# Mutations in an antibody Fv modelled against an actinomycete alpha/beta hydrolase

Target, an alpha/beta hydrolase from Actinomycetes (possibly a single domain): MSWDVYIMRVPQDVEEVEDIPGGWEPPSLGMVGEVREVLVEQLPGIVFDNDGRGEYDGPGFRIGIPLPGNDSEEVEMVALFVHGGGDAAGAALAVTEALGARAIETGNGGWLTAETAAEAFNAWQTYRDRVVRGDEVTDTTEST

Starting Fv, with each chain numbered sequentially: VH: EVQLVESGGGLVQPGGSLRLSCAASGFNILLFPIHWVRQAPGKGLEWVGWIFNLTNQTDYADSVKGRFTISADTSKNTAYLQMNSLRAEDTAVYYCARSANAILYWGQGTLVTVSS VL: DIQMTQSPSSLSASVGDRVTITCRASQDISDYLAWYQQKPGKAPKLLIYSADDLQSGVPSRFSGSGSGTDFTLTISSLQPEDFATYYCQQGISDPYTFGQGTKVEIK

Co-folded model of the target and the binder:
């Protein structure tokens, strides 16, 4: 199970993700090669495989980043698949800002912002830990 | 206001094909999963499949896998259900629904009748 | 796939009665449970989300409770317009799955 962050160029004046108009399609973030350079700068030590997929090992977390292998292909969305804990939310926010874009995170389904990133990731980690433990956790979890 | 309007239902013979449309408004179908759910006459709700356009992912119930295909045209904010090799047991009202935060928001449905 | 089991399959009750419908998940779904009301010829209508949160515009006689695997929908004082079939739905994992439904008939 991963915490997913989807990065796209969405206009800054859109207040809620649901306010993105029907029919809108994200403009390009740039070519794969340009996006990769941003990722290398923001995530020092990221490794790319032969298919172009990036993997970053951070303190207490890992981020998988699928990209096409062809540097000249245009990219409309960058997905971050985050596992673990630590300051993974800070890393995701830094990549989002460096791409000049906005991100949607799967924990709350809202915008990833400096104000909300740690809370959204912490909420997702709490949920993940309950699901990984299975049914017995629900019967023994504190109920208040 | 979130709205989904299904269309394209009708009477079709066994072995035939039919394409349903799900016109969405009030949200962008690129960013939310779209589900198809059906209800045979007098029966409960049965999940058919879904599409998440942002990641280009689809999945299908075993009962329809290989016969049904879900697609979308995000520039028209519209999803589709292509139904091939139709059987009498596919007779149902077909709903499209958007999910957000694990909650389904339903259209009004379109009836598909598969009969000789 | 997560199986959802509702009980009872049907019930008959009088106006003013307290009605309780239960839903059991085959594995832990935390609070990712929704309740829907469906009247004949209509699409399902959301009543309760996140196990116990009342959807806007839904009468306060409806309430939900539970977490994990065992969930309950309660109608505190049944009204004539509550004649319907009720479904639970888990939203924790793909595919989303539904209970088989509970038909509520007014005497």
């Amino acid at each position: 199970m991963s915490w997913d962050v989807y990065i796209m160029r969405v206009p800054q004046d859109v207040e809620e993700v649901e306010d993105i108009p029907g029919g809108w399609e994200p403009p390009s973030l740039g070519m794969v090669g340009e996006v990769r350079e941003v990722l290398v700068e923001q995530l020092p030590g990221i490794v790319f495989d032969n298919d172009g997929r990036g993997e970053y090992d951070g303190p207490g977390f890992r981020i998988g980043i699928p990209l096409p292998g062809n540097d000249s292909e245009e990219v409309e969305m960058v997905a971050l698949f985050v596992h673990g804990g630590g300051d993974a939310a800070g890393a995701a926010l830094a990549v989002t800002e460096a791409l000049g874009a906005r991100a949607i995170e799967t924990g709350n389904g809202g915008w990833l912002t400096a104000e909300t990133a740690a809370e959204a990731f912490n909420a997702w980690q709490t949920y993940r830990d309950r699901v990984v433990r299975g049914d017995e956790v629900t019967d023994t979890t504190e109920s208040t | 206001e979130v709205q989904l309007v299904e269309s394209g239902g009708g009477l079709v013979q066994p072995g035939g094909s039919l394409r349903l449309s799900c016109a969405a408004s009030g949200f962008n179908i690129l960013l939310f999963p779209i589900h198809w759910v059906r209800q045979a006459p007098g029966k409960g709700l049965e999940w058919v499949g879904w599409i998440f356009n942002l990641t280009n992912q689809t999945d299908y119930a075993d009962s329809v896998k290989g016969r049904f295909t879900i697609s979308a045209d995000t520039s028209k904010n519209t999803a589709y259900l292509q139904m091939n090799s139709l059987r009498a047991e596919d007779t149902a009202v077909y709903y499209c629904a958007r999910s957000a935060n694990a909650i389904l928001y339903w259209g009004q449905g379109t009836l598909v009748t598969v009969s000789s | 796939d997560i199986q959802m089991t509702q009980s009872p399959s049907s019930l008959s009750a009088s106006v003013g009665d307290r009605v309780t419908i239960t839903c059991r998940a085959s594995q832990d779904i935390s609070d990712y449970l929704a309740w829907y009301q469906q009247k004949p010829g209509k699409a399902p209508k959301l009543l309760i989300y996140s196990a116990d949160d009342l959807q806007s515009g839904v009468p306060s006689r409806f309430s939900g409770s539970g977490s994990g695997t065992d969930f309950t929908l309660t109608i505190s004082s049944l009204q004539p317009e509550d004649f319907a079939t009720y479904y639970c739905q888990q939203g924790i994992s793909d595919p989303y799955t539904f209970g088989q439904g509970t038909k509520v008939e007014i005497k």

All structures and binding effects described here were computed, and none was measured.

## The heavy-chain CDR-H1 loop

In step 1, heavy-chain Asn28Ile came out behind the starting sequence in the prediction. Asn28 had rested against Ile20, Pro21 and Gly22 in a target loop and hydrogen-bonded to the backbone of Pro21 and Trp24. The isoleucine variant could not be placed with confidence, so its contacts were unknown. A branched, nonpolar side chain may have been a poor match for exposed backbone. Asn28 was retained.

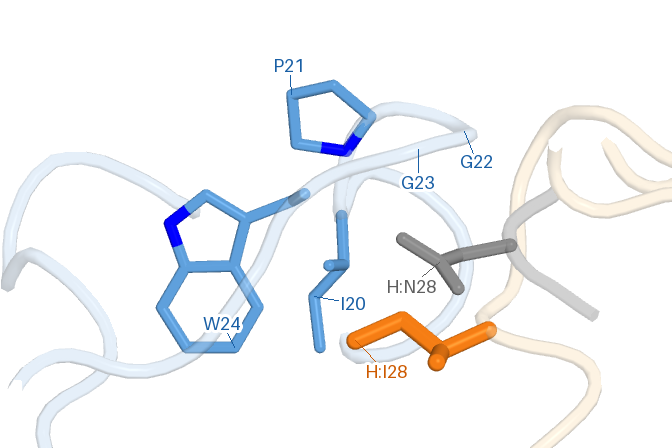
Heavy-chain Asn28Ile beside target Ile20 to Trp24, with the old side chain in gray, the new one in orange and target residues in blue. Only one of the repeated predictions is pictured each time, with dashes for its possible hydrogen bonds; the text goes by what most predictions agree on, which may be fewer bonds.

Step 2, heavy-chain Asn28Ser, finished ahead in the prediction and became the parent sequence. Serine only grazed target Ile20, Pro21 and Gly22, without the backbone hydrogen bonds of asparagine. Elsewhere, heavy-chain Leu31 gained contact with target Val17, while heavy-chain Thr74 lost a hydrogen bond to target Glu25 and light-chain Tyr32 left target Tyr127. These contacts did not readily explain the gain, although the serine and isoleucine results together suggested a preference for a small polar residue.

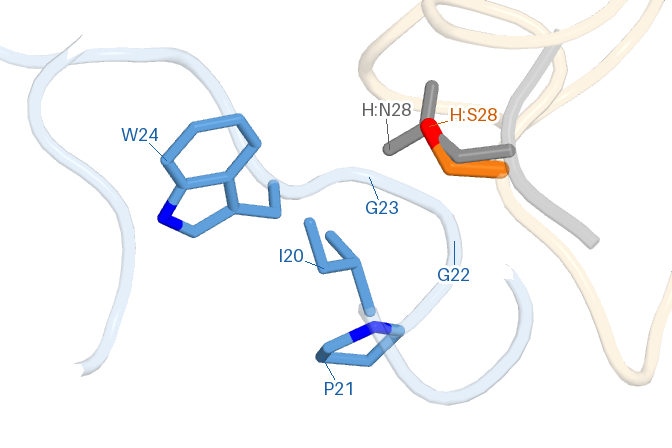
Heavy-chain Asn28Ser next to target Ile20, Pro21, Gly22, Gly23 and Trp24.

Heavy-chain Phe32Asn, in step 3, fell far behind in the prediction and was discarded. Phe32 had lain against Val17 and Glu18 in a target helix, and the variant yielded no reliable binding geometry. The ring probably covered the valine and the aliphatic part of the glutamate, a surface that a short amide could not be expected to bury as well.

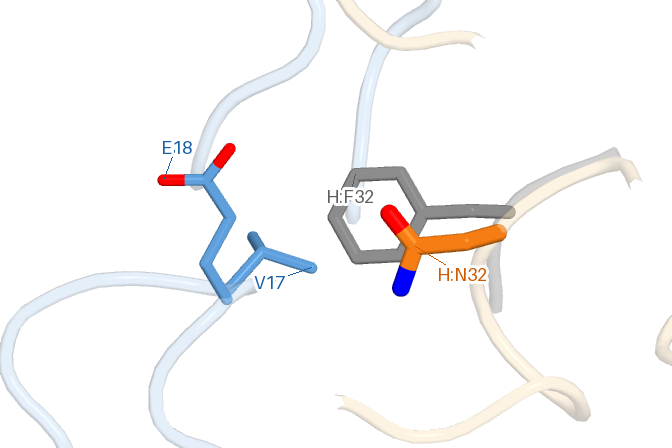
Heavy-chain Phe32Asn with target Val17 and Glu18, the variant superimposed on the earlier design's pose.

## The light chain at target Arg130

The prediction put light-chain Ser30Tyr ahead in step 4, and the mutation was carried forward. In CDR-L1, Ser30 had touched target Tyr127 and hydrogen-bonded to target Arg130, whereas tyrosine lay against Arg130. Light-chain Tyr32 also regained Tyr127 and formed a hydrogen bond to Arg130. Light-chain Ile92 lost its packing against Tyr127, and heavy-chain Leu31 reached target Ile104. Aromatic rings pair well with the long side chain and flat, charged tip of arginine, which may account for the gain.

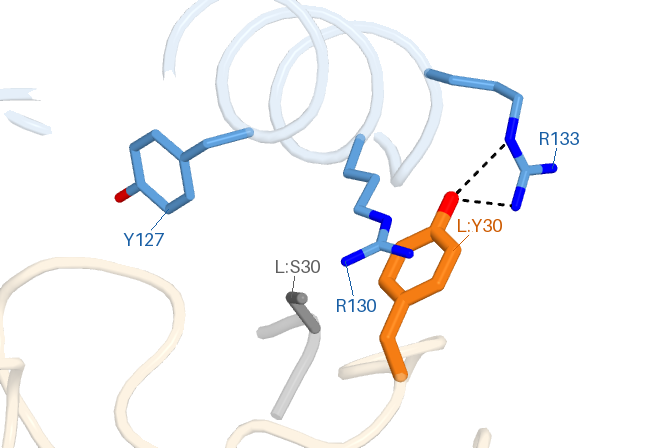
Light-chain Ser30Tyr shown with target Tyr127, Arg130 and Arg133.

## Heavy-chain CDR-H3 and CDR-H2

Step 5 introduced heavy-chain Ala100Lys, which came out ahead in the prediction and joined the parent sequence. Ala100, in CDR-H3, had made no persistent contact with the target. Lysine extended along target Glu18 and formed a salt bridge with it. The likely benefit was a combination of reach and complementary charge at a previously unused position.

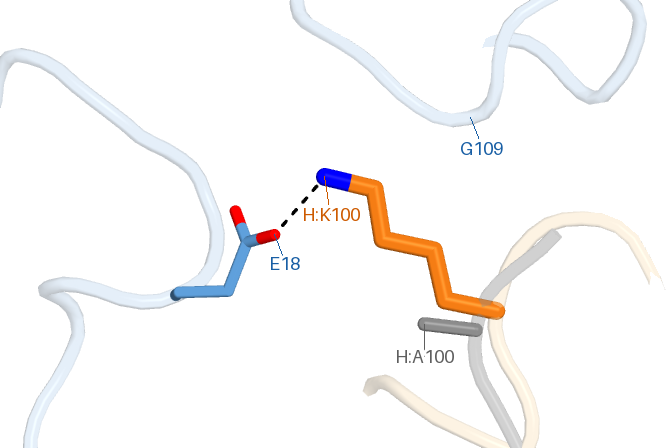
Heavy-chain Ala100Lys with target Glu18 and Gly109.

With heavy-chain Leu54Tyr, step 6 ended far behind in the prediction. Leu54, in CDR-H2, had nestled against Tyr6 and Met8 on a target strand and against the target loop residue Met77. No dependable pose emerged for tyrosine. This largely hydrophobic site may have lacked room for a longer, rigid ring, and leucine stayed.

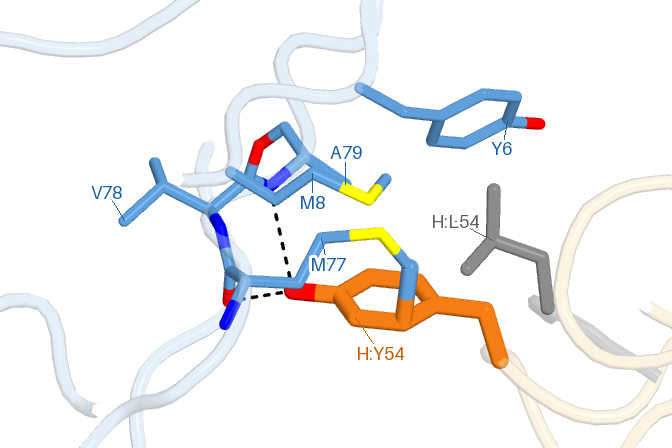
Heavy-chain Leu54Tyr among target Tyr6, Met8, Met77, Val78 and Ala79.

Heavy-chain Arg98Tyr, in step 7, was about level with the parent sequence in the prediction and was not adopted. Arg98, in CDR-H3, had formed a salt bridge with target Glu18 in the starting design but by now only brushed it. Tyrosine made no lasting target contact. With heavy-chain Lys100 paired to Glu18, the arginine apparently had little left to contribute.

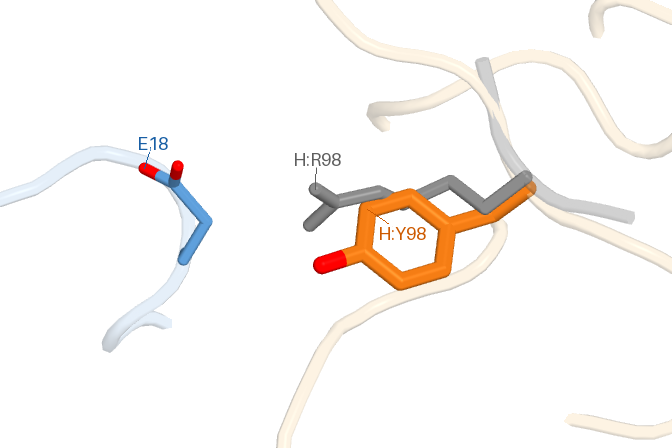
Heavy-chain Arg98Tyr shown with target Glu18.

## CDR-L1 and CDR-H2 at their target surfaces

In step 8, light-chain Tyr32Ala dropped behind in the prediction, so tyrosine was kept. Tyr32 had packed against target Tyr127 and Arg130 and hydrogen-bonded to the arginine. Alanine reached neither, and a new contact between light-chain Ile92 and target Val131 evidently did not compensate. Because ring and hydroxyl were removed together, their separate contributions could not be judged.

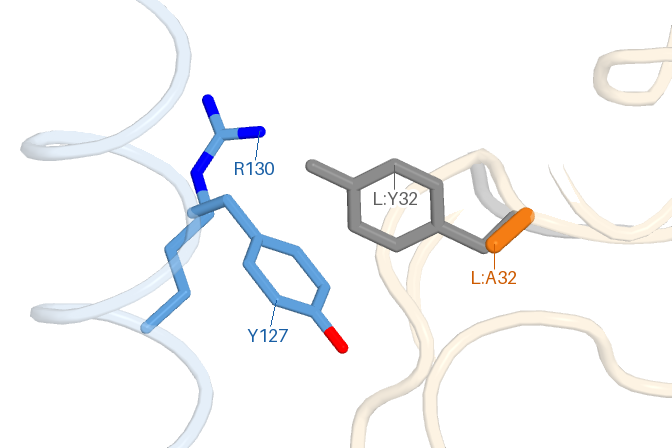
Light-chain Tyr32Ala beside target Tyr127 and Arg130.

The prediction placed step 9, heavy-chain Leu54Trp, far behind the parent sequence. The leucine's fit against target Tyr6, Met8 and Met77 again gave way to an uncertain pose, and the mutation was dropped. Since both tyrosine and tryptophan fared poorly, the site seemed to select for size and shape as well as hydrophobicity.

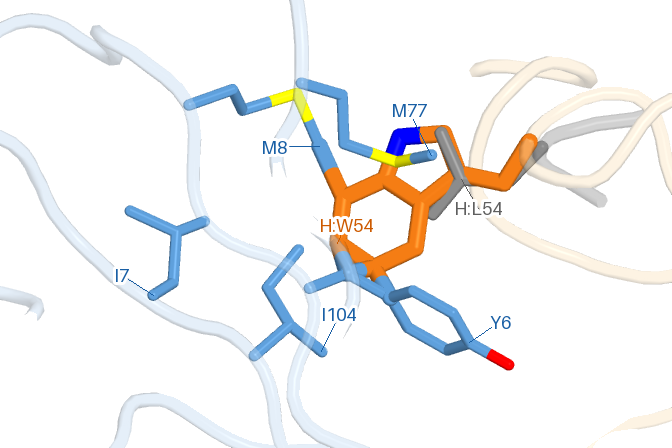
Heavy-chain Leu54Trp among target Tyr6, Ile7, Met8, Met77 and Ile104.

Light-chain Asp31Trp came out far behind in the prediction at step 10 and was rejected. Asp31 had only skimmed target Arg130, while tryptophan packed against both Tyr127 and Arg130. Light-chain Tyr30 gained contact with target Val131 and hydrogen bonds to the backbone of Arg130 and Val131. However, light-chain Tyr32 lost both its packing and its hydrogen bond with Arg130, and light-chain Ile92 lost a backbone hydrogen bond to Tyr127. The bulky ring appeared to displace interactions worth more than those it created. Removing a negative charge near the arginine may also have mattered.

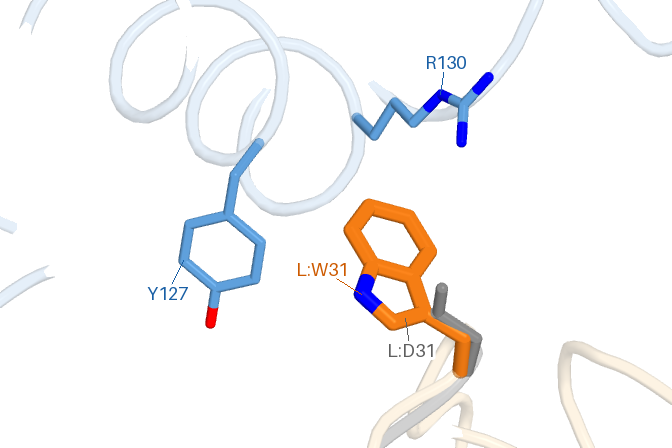
Light-chain Asp31Trp with target Tyr127 and Arg130, the old binder superimposed on the new pose.

## CDR-H1 at target Ile20 and Ile104

Step 11, heavy-chain Leu31Val, moved ahead in the prediction and gave a new parent sequence. Leu31 had contacted target Met8, Val17, Ile20 and Ile104. The shorter valine kept only Ile20 and Ile104, while heavy-chain Ser28 settled more firmly against Ile20. A compact hydrophobic residue may have let the loop seat better, although the contacts alone did not establish this.

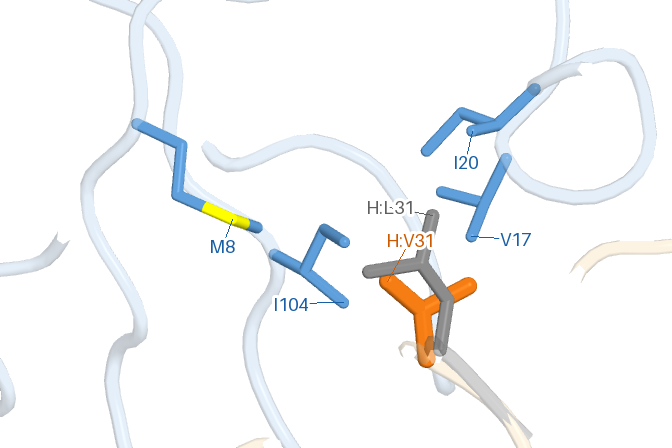
Heavy-chain Leu31Val among target Met8, Val17, Ile20 and Ile104.

## The light chain along target Tyr127 to Gly134

In step 12, light-chain Ile92Lys trailed far behind in the prediction and was not kept. The backbone of Ile92, in CDR-L3, had hydrogen-bonded to target Tyr127, which lysine scarcely touched. The Fv shifted on the target, and light-chain Tyr32 lost its packing and hydrogen bond with Arg130. A positive charge near this arginine-bearing helix may have been unfavorable, or the isoleucine may have helped to position the neighboring loop.

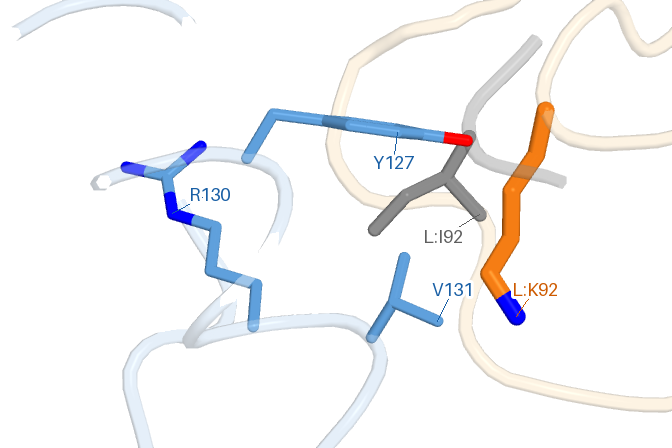
Light-chain Ile92Lys with target Tyr127, Arg130 and Val131.

Light-chain Tyr30Phe, step 13, left the prediction essentially unchanged, and tyrosine remained. In the parent sequence, Tyr30 lay against target Arg130 and also hydrogen-bonded to target Arg133. Phenylalanine preserved the packing without that bond, suggesting that the ring supplied most of the benefit at this position.

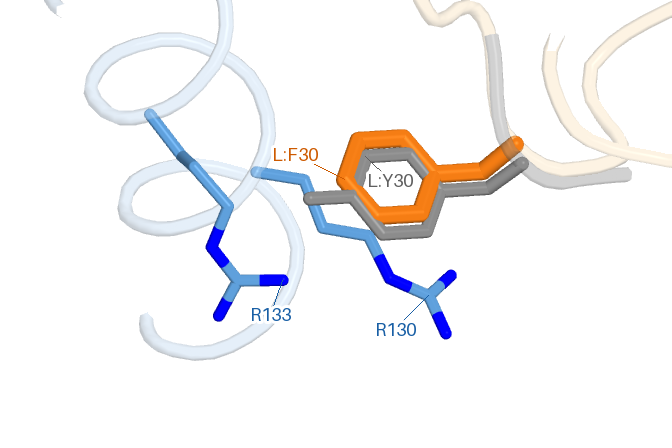
Light-chain Tyr30Phe next to target Arg130 and Arg133.

For light-chain Asp28Leu in step 14, the prediction was roughly even with the parent sequence, which was retained. Asp28, in CDR-L1, had no consistent target contact, and leucine made only glancing contact with target Arg133 and Gly134. It probably buried too little surface to matter.

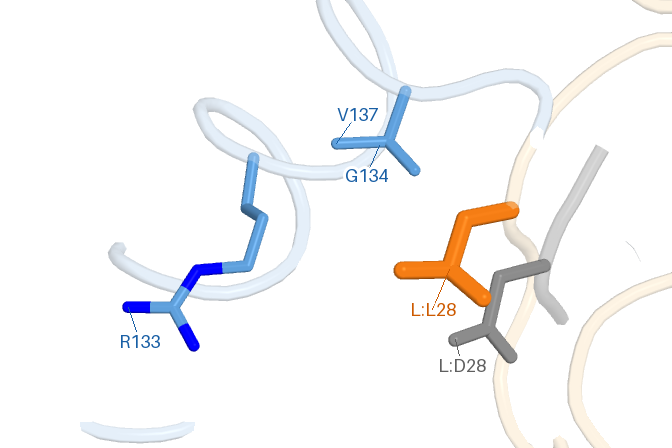
Light-chain Asp28Leu shown with target Arg133, Gly134 and Val137.

Step 15, light-chain Asp28Glu, came out neither ahead nor behind in the prediction and was not taken up. Like aspartate, glutamate formed no stable contact, so lengthening the acid produced no salt bridge with target Arg133. Both substitutions were consistent with a position at the margin of the interface.

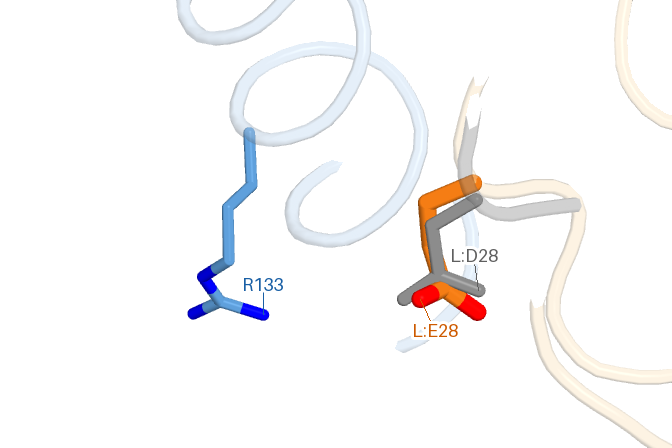
Light-chain Asp28Glu shown with target Arg133.

## The resulting complex

The best design was that of step 11, carrying heavy-chain Asn28Ser + Leu31Val + Ala100Lys and light-chain Ser30Tyr. It came out far ahead of the starting Fv in the prediction, with a confidently modelled interface.

Final sequence: VH: EVQLVESGGGLVQPGGSLRLSCAASGFSILVFPIHWVRQAPGKGLEWVGWIFNLTNQTDYADSVKGRFTISADTSKNTAYLQMNSLRAEDTAVYYCARSKNAILYWGQGTLVTVSS VL: DIQMTQSPSSLSASVGDRVTITCRASQDIYDYLAWYQQKPGKAPKLLIYSADDLQSGVPSRFSGSGSGTDFTLTISSLQPEDFATYYCQQGISDPYTFGQGTKVEIK

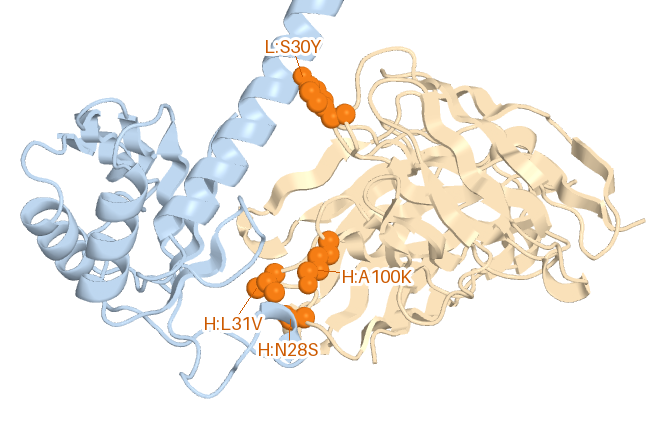
The whole final complex, with the target in pale blue, the Fv in pale orange and side chains that differ from the start as orange spheres.

## What the predictions favored at this target

On the heavy chain, the predictions favored hydrophobic side chains of well-matched size: leucine at 54 against target Tyr6, Met8 and Met77, valine at 31 against target Ile20 and Ile104, and phenylalanine at 32 over target Val17 and Glu18. They also favored a small polar residue at 28 beside target Ile20 and a lysine at 100 to pair with target Glu18. Heavy-chain Leu30, Phe52, Thr55 and Asn77 contributed contacts but were not varied.

On the light chain, they favored aromatic residues around target Arg130: tyrosine or phenylalanine at 30, and tyrosine at 32, which also engaged target Tyr127. Isoleucine was preferred to lysine at 92. Light-chain position 28 and heavy-chain position 98 tolerated the substitutions tried.

The predictions argued against large aromatics at heavy-chain 54, isoleucine at heavy-chain 28, and removal of the ring at position 32 of either chain. They also disfavored tryptophan at light-chain 31 and lysine at light-chain 92, both of which separated light-chain Tyr32 from target Arg130. Additional contacts were no guarantee of better predicted binding when they came at the expense of that pairing.